# Tuning an antibody Fv against a bacterial glycoside hydrolase

The target is a bacterial glycoside hydrolase family protein, or possibly one domain of it: MLSKKLVRYANSAVSCIYVPISAKMLASFIDFNYNVGEYRFCHSSTVELLNKREYEAACEGMRKYTLSG

The starting Fv (chains H: and L:, each numbered sequentially; target residues take no prefix): VH: EVHLQQSGPELVKPGASVKMSCKTSGYTFTRHFMHWMKQSHGKSLEWIGGINPGSGYTTYNQKFKVRATLTVGRSSSTAYMDLRSLTSEDSAVYYCVRADGYNPRYFDVWGAGTTVTVSS VL: DIVLTQSPGSLTVSLGQRATISCRASESVKRVFLNFMHWYQQKPGQSPKLLIYRASKLQFGIPARFNGSGSGTDFALTINPVEADDVATYFCQQTGNMQRTFGGGTKLEIK

This is the structural model for those sequences.
């Protein structure tokens, strides 16, 4: 049973990801979205890199962002 | 009121370039993605590309990537599209379009369009 | 590439009747729980206007006689009742991938 918060942040995350990603990667980005918030997630350089299919750079940016917060 | 004011019509020759503008008002320019759409006369719409005005990051439809350049002037709240090496197939109306602020997957505000006519 | 096929290409109805426009995607535009299909109205000489987003959500200021439905690959826009102001071309658009493809359009006319 998915929680209401998991559903919310899953939906908002996929609203700004345009490229194929694995379920494991999606779970990481849902967690990132929850931690930084929907607005910051969709406007982040991490998501911009992801949408250019620069998966390694996007994941590295996510790690730096979460470490700072 | 959110408003997108597009530059006036352009009449150009094949091989020329055109740079059109989209001046925005009524909202925070850097908080919404800006996109550009092409509509040839009597035909459907094509997505050209989009820009994050806050970061300057751009994405392009591969069809247009080599000929289109999207930029912004943050202080003037204005988006620009430069389209190069024009042919008669580029004769169209070009729209700037704002994406929704928190869900940038649909286009909620459209400019009135800039008509470009390419004639020899 | 996700291809959107709209049908019919044109539709003529009487005032007060129901109009239904379909849009079929060549592959699913559903992502997790959301359907990334949108509907636009373009009246003659005007820019497109967003009517319906994410398959079924009515954009602010759009009358409730416009209704969106469908999921996955099959979507519909219903106008009931049709009014004279509805003479326009209607487009579906998917944003399930980077291409953000539009359908070919459906012209609605009143007889």

All structures and binding effects here are computed, so however plausible they look, none has been measured.

## Contact loops and their margins

The first mutant, H:T58I + L:F33Y, is predicted to weaken binding. In the starting design, L:F33 rests against target residues L2, V7 and N11, while H:T58 only grazes K52. The mutant cannot be placed reliably on the target, and neither substitution can be singled out as the cause. The starting design remains the incumbent, the best so far.

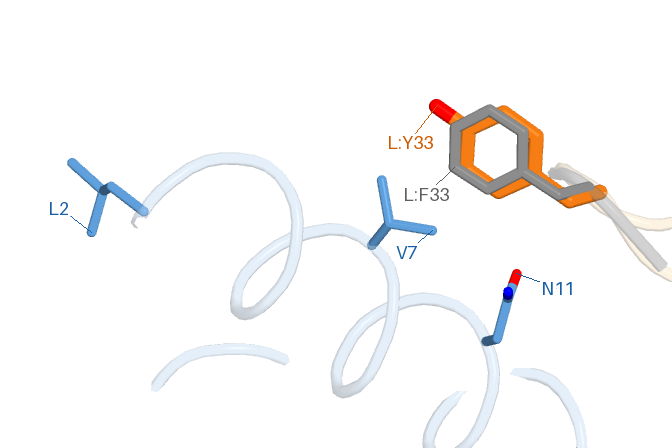
L:F33Y beside target L2, V7 and N11, with the old side chain in gray, the new one in orange and the target's residues in blue. The close-ups each come from a single predicted structure, whose polar contacts are dashed; the text follows the consensus of the predictions, so the two can differ.

With H:T30M, predicted affinity is essentially unchanged. Threonine and methionine both just brush Y39, so the longer side chain seems to find nothing more to hold at this edge of CDR-H1. It is not kept.

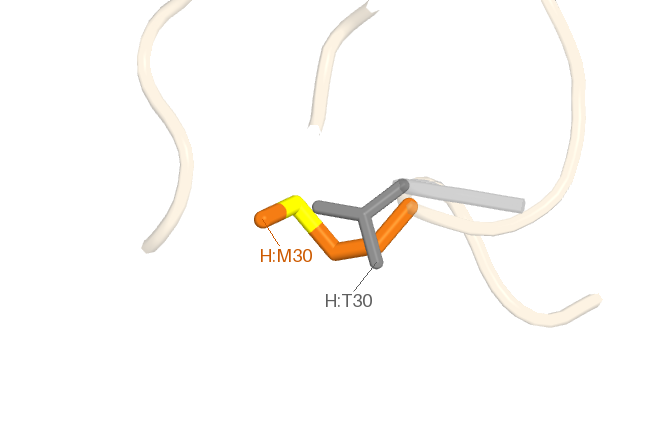
H:T30M, with no target residue near enough to draw.

H:R105I decreases predicted affinity and is dropped. This CDR-H3 arginine hydrogen-bonds to the backbone of V14, S15 and I17, where a target helix gives way to a loop, and lies against S15 and Y18. Helix ends often expose carbonyl oxygens that suit a guanidinium group. Isoleucine's side chain cannot donate hydrogen bonds, which probably explains the loss, though the mutant's pose is uncertain.

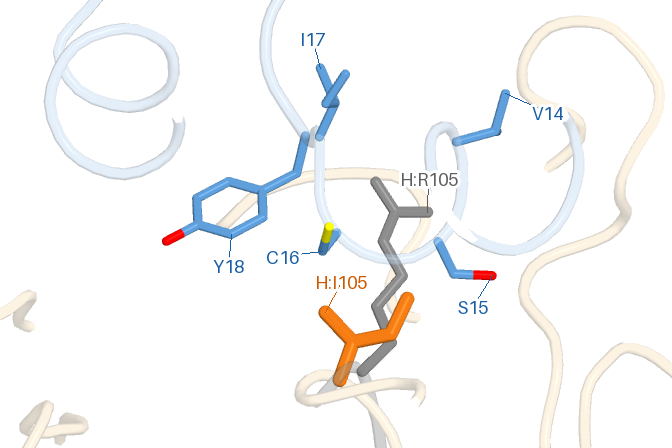
H:R105I beside the target stretch from V14 to Y18.

L:G96N makes little difference to predicted binding. Like the glycine, the asparagine hardly reaches Y18 from CDR-L3. Nearby, L:R31 gains a hydrogen bond to the I17 backbone, but that brings no evident benefit, and the incumbent stays.

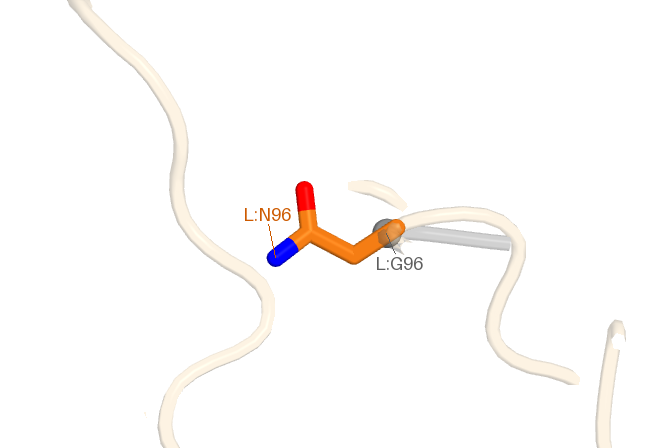
L:G96N, with no target residue within drawing range.

For H:G54S + H:Y106G, predicted affinity decreases. Neither original residue has a lasting contact with the target, and the mutant has no dependable pose, so contacts do not explain the result. Removing or adding a glycine can alter a loop's shape and flexibility, which might matter in CDR-H2, CDR-H3 or both. The pair is discarded.

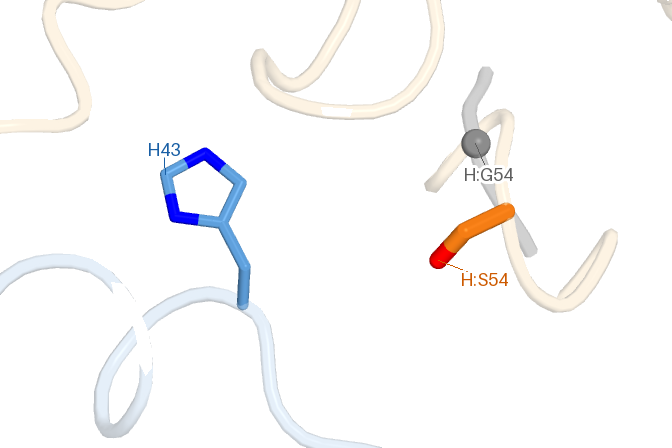
H:G54S near target H43.

## Around target V14 and S15

L:L34V leaves predicted affinity about level. The leucine sits against N11 on the target helix. Valine is shorter but still hydrophobic and may be tolerated, although its placement is too uncertain to say whether the contact survives. Leucine stays.

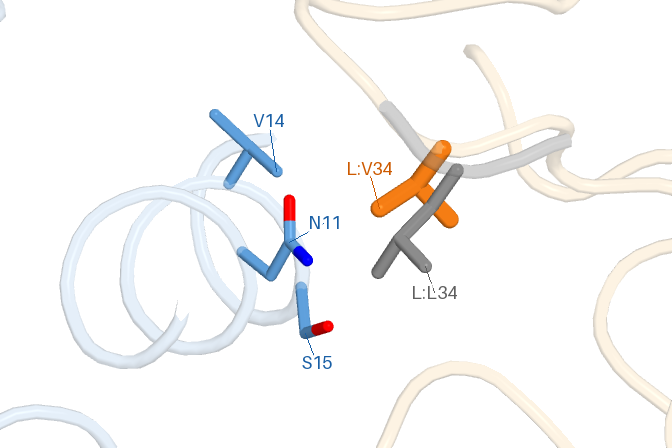
L:L34V beside target N11, V14 and S15.

L:R31Y is predicted to strengthen binding and becomes the incumbent. The arginine packs only against V14, whereas the tyrosine lies across V14, I17, Y18 and V19 and hydrogen-bonds to the V19 backbone. That largely hydrophobic patch probably suits a ring with a polar tip better than a charged side chain. The rest of CDR-L1 gains contacts too, with L:V32 reaching target L26 and L:F33 adding A10 and V14, while H:P104 loses its backbone hydrogen bond to Y18.

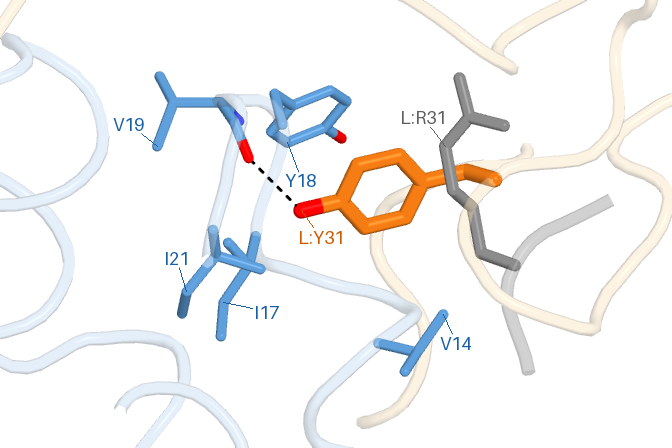
L:R31Y beside target V14, I17, Y18, V19 and I21.

Predicted affinity decreases sharply with L:F36E, which is not kept. The phenylalanine covers V14 and S15, and the glutamate mutant yields no trustworthy model of the complex. Losing the ring is a likely cost, and burying a carboxylate beside a valine could add to it.

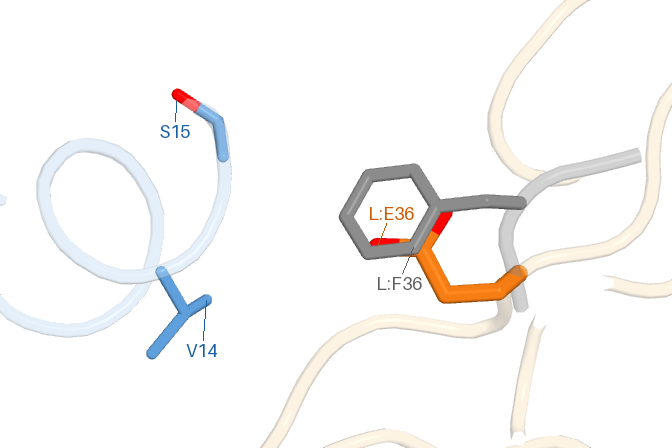
L:F36E beside target V14 and S15.

H:N103D has no appreciable effect on predicted binding. Aspartate has nearly the same shape as asparagine and keeps both the hydrogen bond and the packing with S15, consistent with either residue accepting a bond from the serine hydroxyl. Next door, H:Y102 loses its contact with Y39. The incumbent is unchanged.

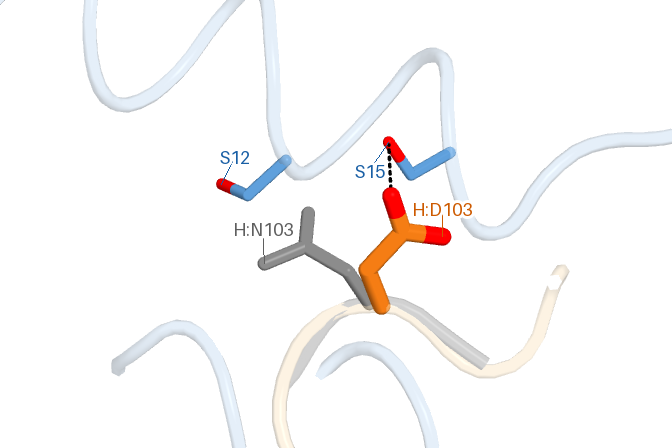
H:N103D beside target S12 and S15.

L:F36M is predicted to weaken binding greatly. Methionine replaces the ring over V14 and S15 with a flexible, uncharged chain, and again no reliable pose emerges. Since glutamate and methionine both fare so poorly, charge cannot be the whole story. The position seems to need phenylalanine's flat, rigid bulk, and L:F36 is retained.

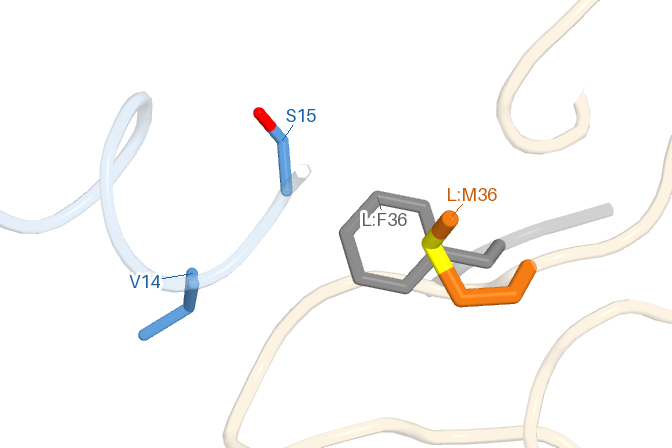
L:F36M next to target V14 and S15.

## CDR-H3 and the residues around target Y18

With H:Y102M, predicted affinity increases, making this mutant the incumbent. The tyrosine contacts E38 and Y39 on a target helix, while the methionine contacts only E38 in this model. The contacts alone do not account for the gain, though a slimmer, more flexible side chain may fit here with less strain.

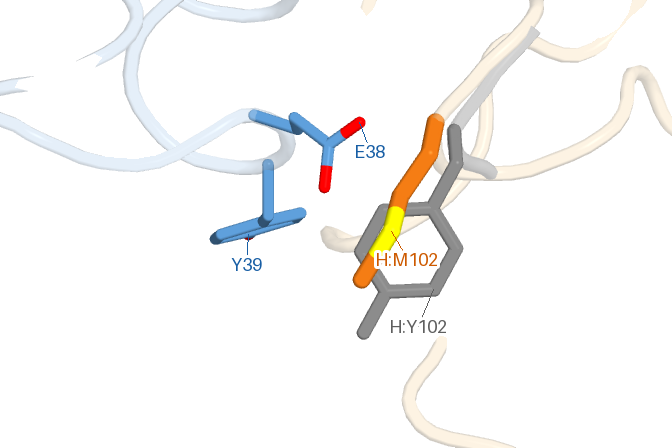
H:Y102M beside target E38 and Y39.

H:N103D + L:N97T is predicted to strengthen binding, and both substitutions are carried forward. H:D103 keeps the hydrogen bond to S15 but no longer packs against it, and L:T97 skims Y18 just as the asparagine does. The new interaction is elsewhere in CDR-L3, where L:R100 now hydrogen-bonds to Y18. H:N103D alone is neutral in the earlier background, which hints at a role for L:N97T, but the arrival of H:M102 since then leaves the credit unsettled.

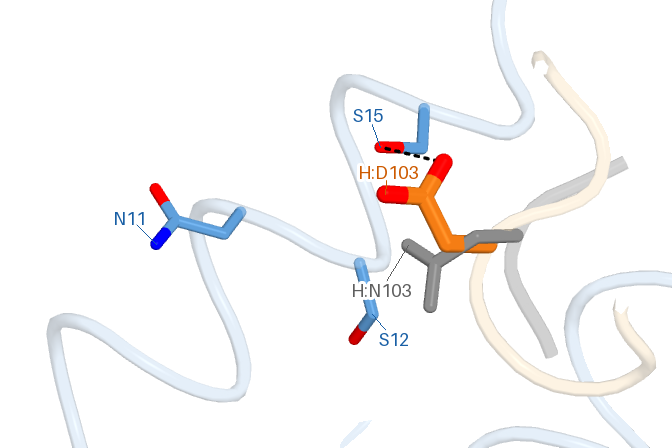
H:N103D beside target N11, S12 and S15.

Predicted affinity decreases for L:Y31M + L:T97V, so the incumbent holds. Methionine still reaches V14 and I17, but gives up the tyrosine's packing with Y18 and V19 and its hydrogen bond to the V19 backbone. Valine, like threonine, scarcely meets Y18. The lost contacts make position 31 the likelier cause, in line with the arginine result, although the pair does not isolate it.

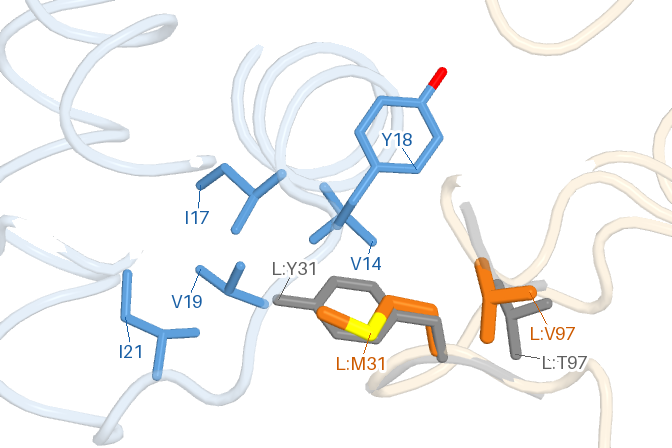
L:Y31M and L:T97V with target V14, I17, Y18, V19 and I21.

H:G101S + L:R100I brings a large decrease in predicted affinity and is set aside. The glycine only brushes Y39 and H43, whereas the serine makes a backbone hydrogen bond to H43, and H:M102 gains one to S15. Against that, isoleucine loses both the hydrogen bond and the packing that L:R100 has with Y18. H:F33 also comes away from C42, and H:N52 loses its bond to the H43 backbone. Either substitution could be responsible, and the new hydrogen bonds evidently do not compensate.

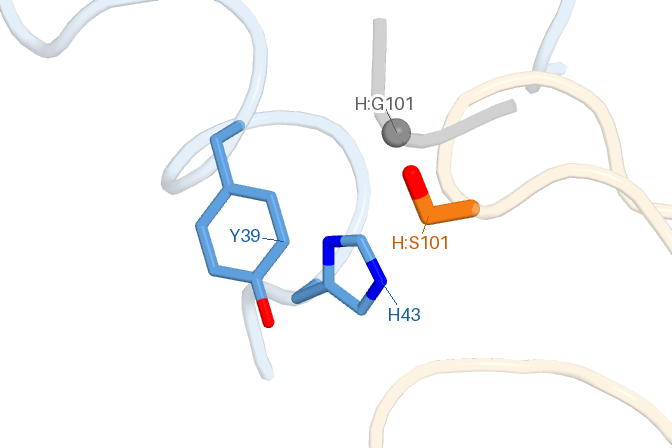
H:G101S beside target Y39 and H43.

## The helices bearing N11 and Y39

H:Y106R + L:F33Y increases predicted affinity and takes over as the incumbent. Neither tyrosine nor arginine at H:106 holds a stable contact with the target. L:F33 lies against A10, N11 and V14, and its replacement keeps the packing on A10 and V14 while hydrogen-bonding to N11 and to the backbone of A10 and N11. The added hydroxyl is a plausible source of the gain, but an indirect effect of H:R106 is possible.

L:F33Y also appears in the first mutant, with the opposite outcome. Its partner there is H:T58I, and CDR-L1 has yet to acquire L:Y31 and its altered contacts, so either difference could explain the reversal.

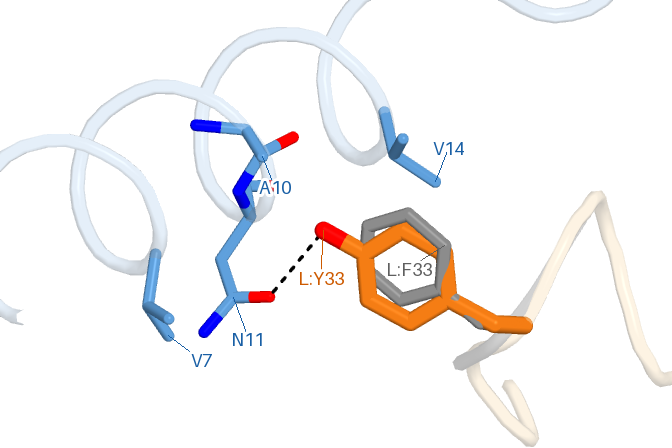
L:F33Y beside target V7, A10, N11 and V14.

H:R31D leaves predicted binding much as it is and is not adopted. Both residues rest against Y39 and make a backbone hydrogen bond to H43. Neither contact needs a positive charge, which probably explains why reversing it matters so little.

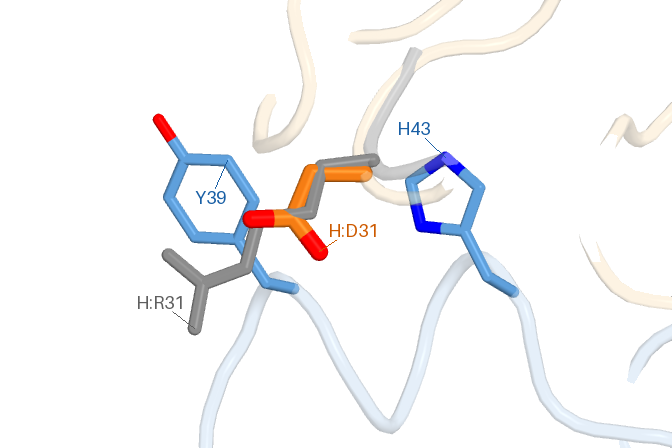
H:R31D beside target Y39 and H43.

## The whole interface

The best design overall carries H:Y102M + H:N103D + H:Y106R + L:R31Y + L:F33Y + L:N97T. Its predicted affinity is far higher than that of the starting Fv, and its interface is modelled with confidence.

Its sequence is: VH: EVHLQQSGPELVKPGASVKMSCKTSGYTFTRHFMHWMKQSHGKSLEWIGGINPGSGYTTYNQKFKVRATLTVGRSSSTAYMDLRSLTSEDSAVYYCVRADGMDPRRFDVWGAGTTVTVSS VL: DIVLTQSPGSLTVSLGQRATISCRASESVKYVYLNFMHWYQQKPGQSPKLLIYRASKLQFGIPARFNGSGSGTDFALTINPVEADDVATYFCQQTGTMQRTFGGGTKLEIK

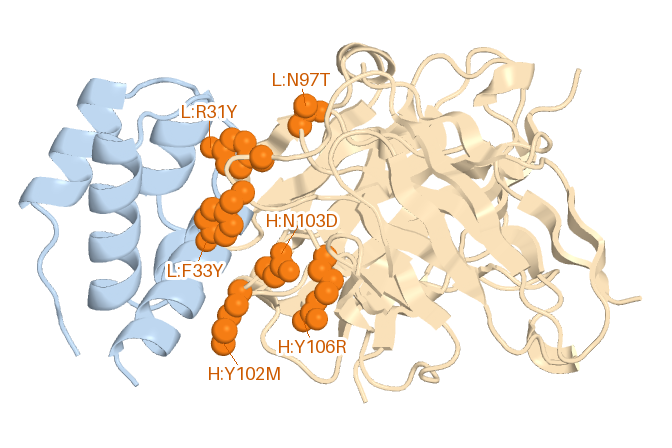
The whole final complex, with the target in pale blue, the binder in pale orange and the side chains that differ from the start as orange spheres.

## What this target wants from a binder

The predictions favor aromatic cover along the target's A10 to V19 stretch. That means phenylalanine at L:36 over V14 and S15, and tyrosine at L:31, where it can both pack and hydrogen-bond to the loop. Tyrosine at L:33 bonds to A10 and N11, though its benefit is seen only alongside the other retained substitutions.

Among the polar contacts, the models favor arginine at H:105 for the backbone of V14, S15 and I17 and, less directly, arginine at L:100 for Y18. A small hydrogen-bonding residue, asparagine or aspartate, suits H:103 beside S15, and methionine is preferred to tyrosine at H:102 near E38 and Y39.

The rest of the modelled grip comes from positions that no mutant probes. H:F33 and H:P104 flank C42, H:N52 and H:S55 hydrogen-bond to E48, and H:Y57 lies against E48 and K52.

The predictions argue against trading the L:36 ring for a flexible or charged chain, or H:R105 for isoleucine. Mutants that remove L:Y31 or L:R100, or replace the glycines at H:54 or H:101, also fare worse, though each is seen only as part of a pair. The substitutions tried at H:30, H:31, L:34 and L:96 offer little predicted gain.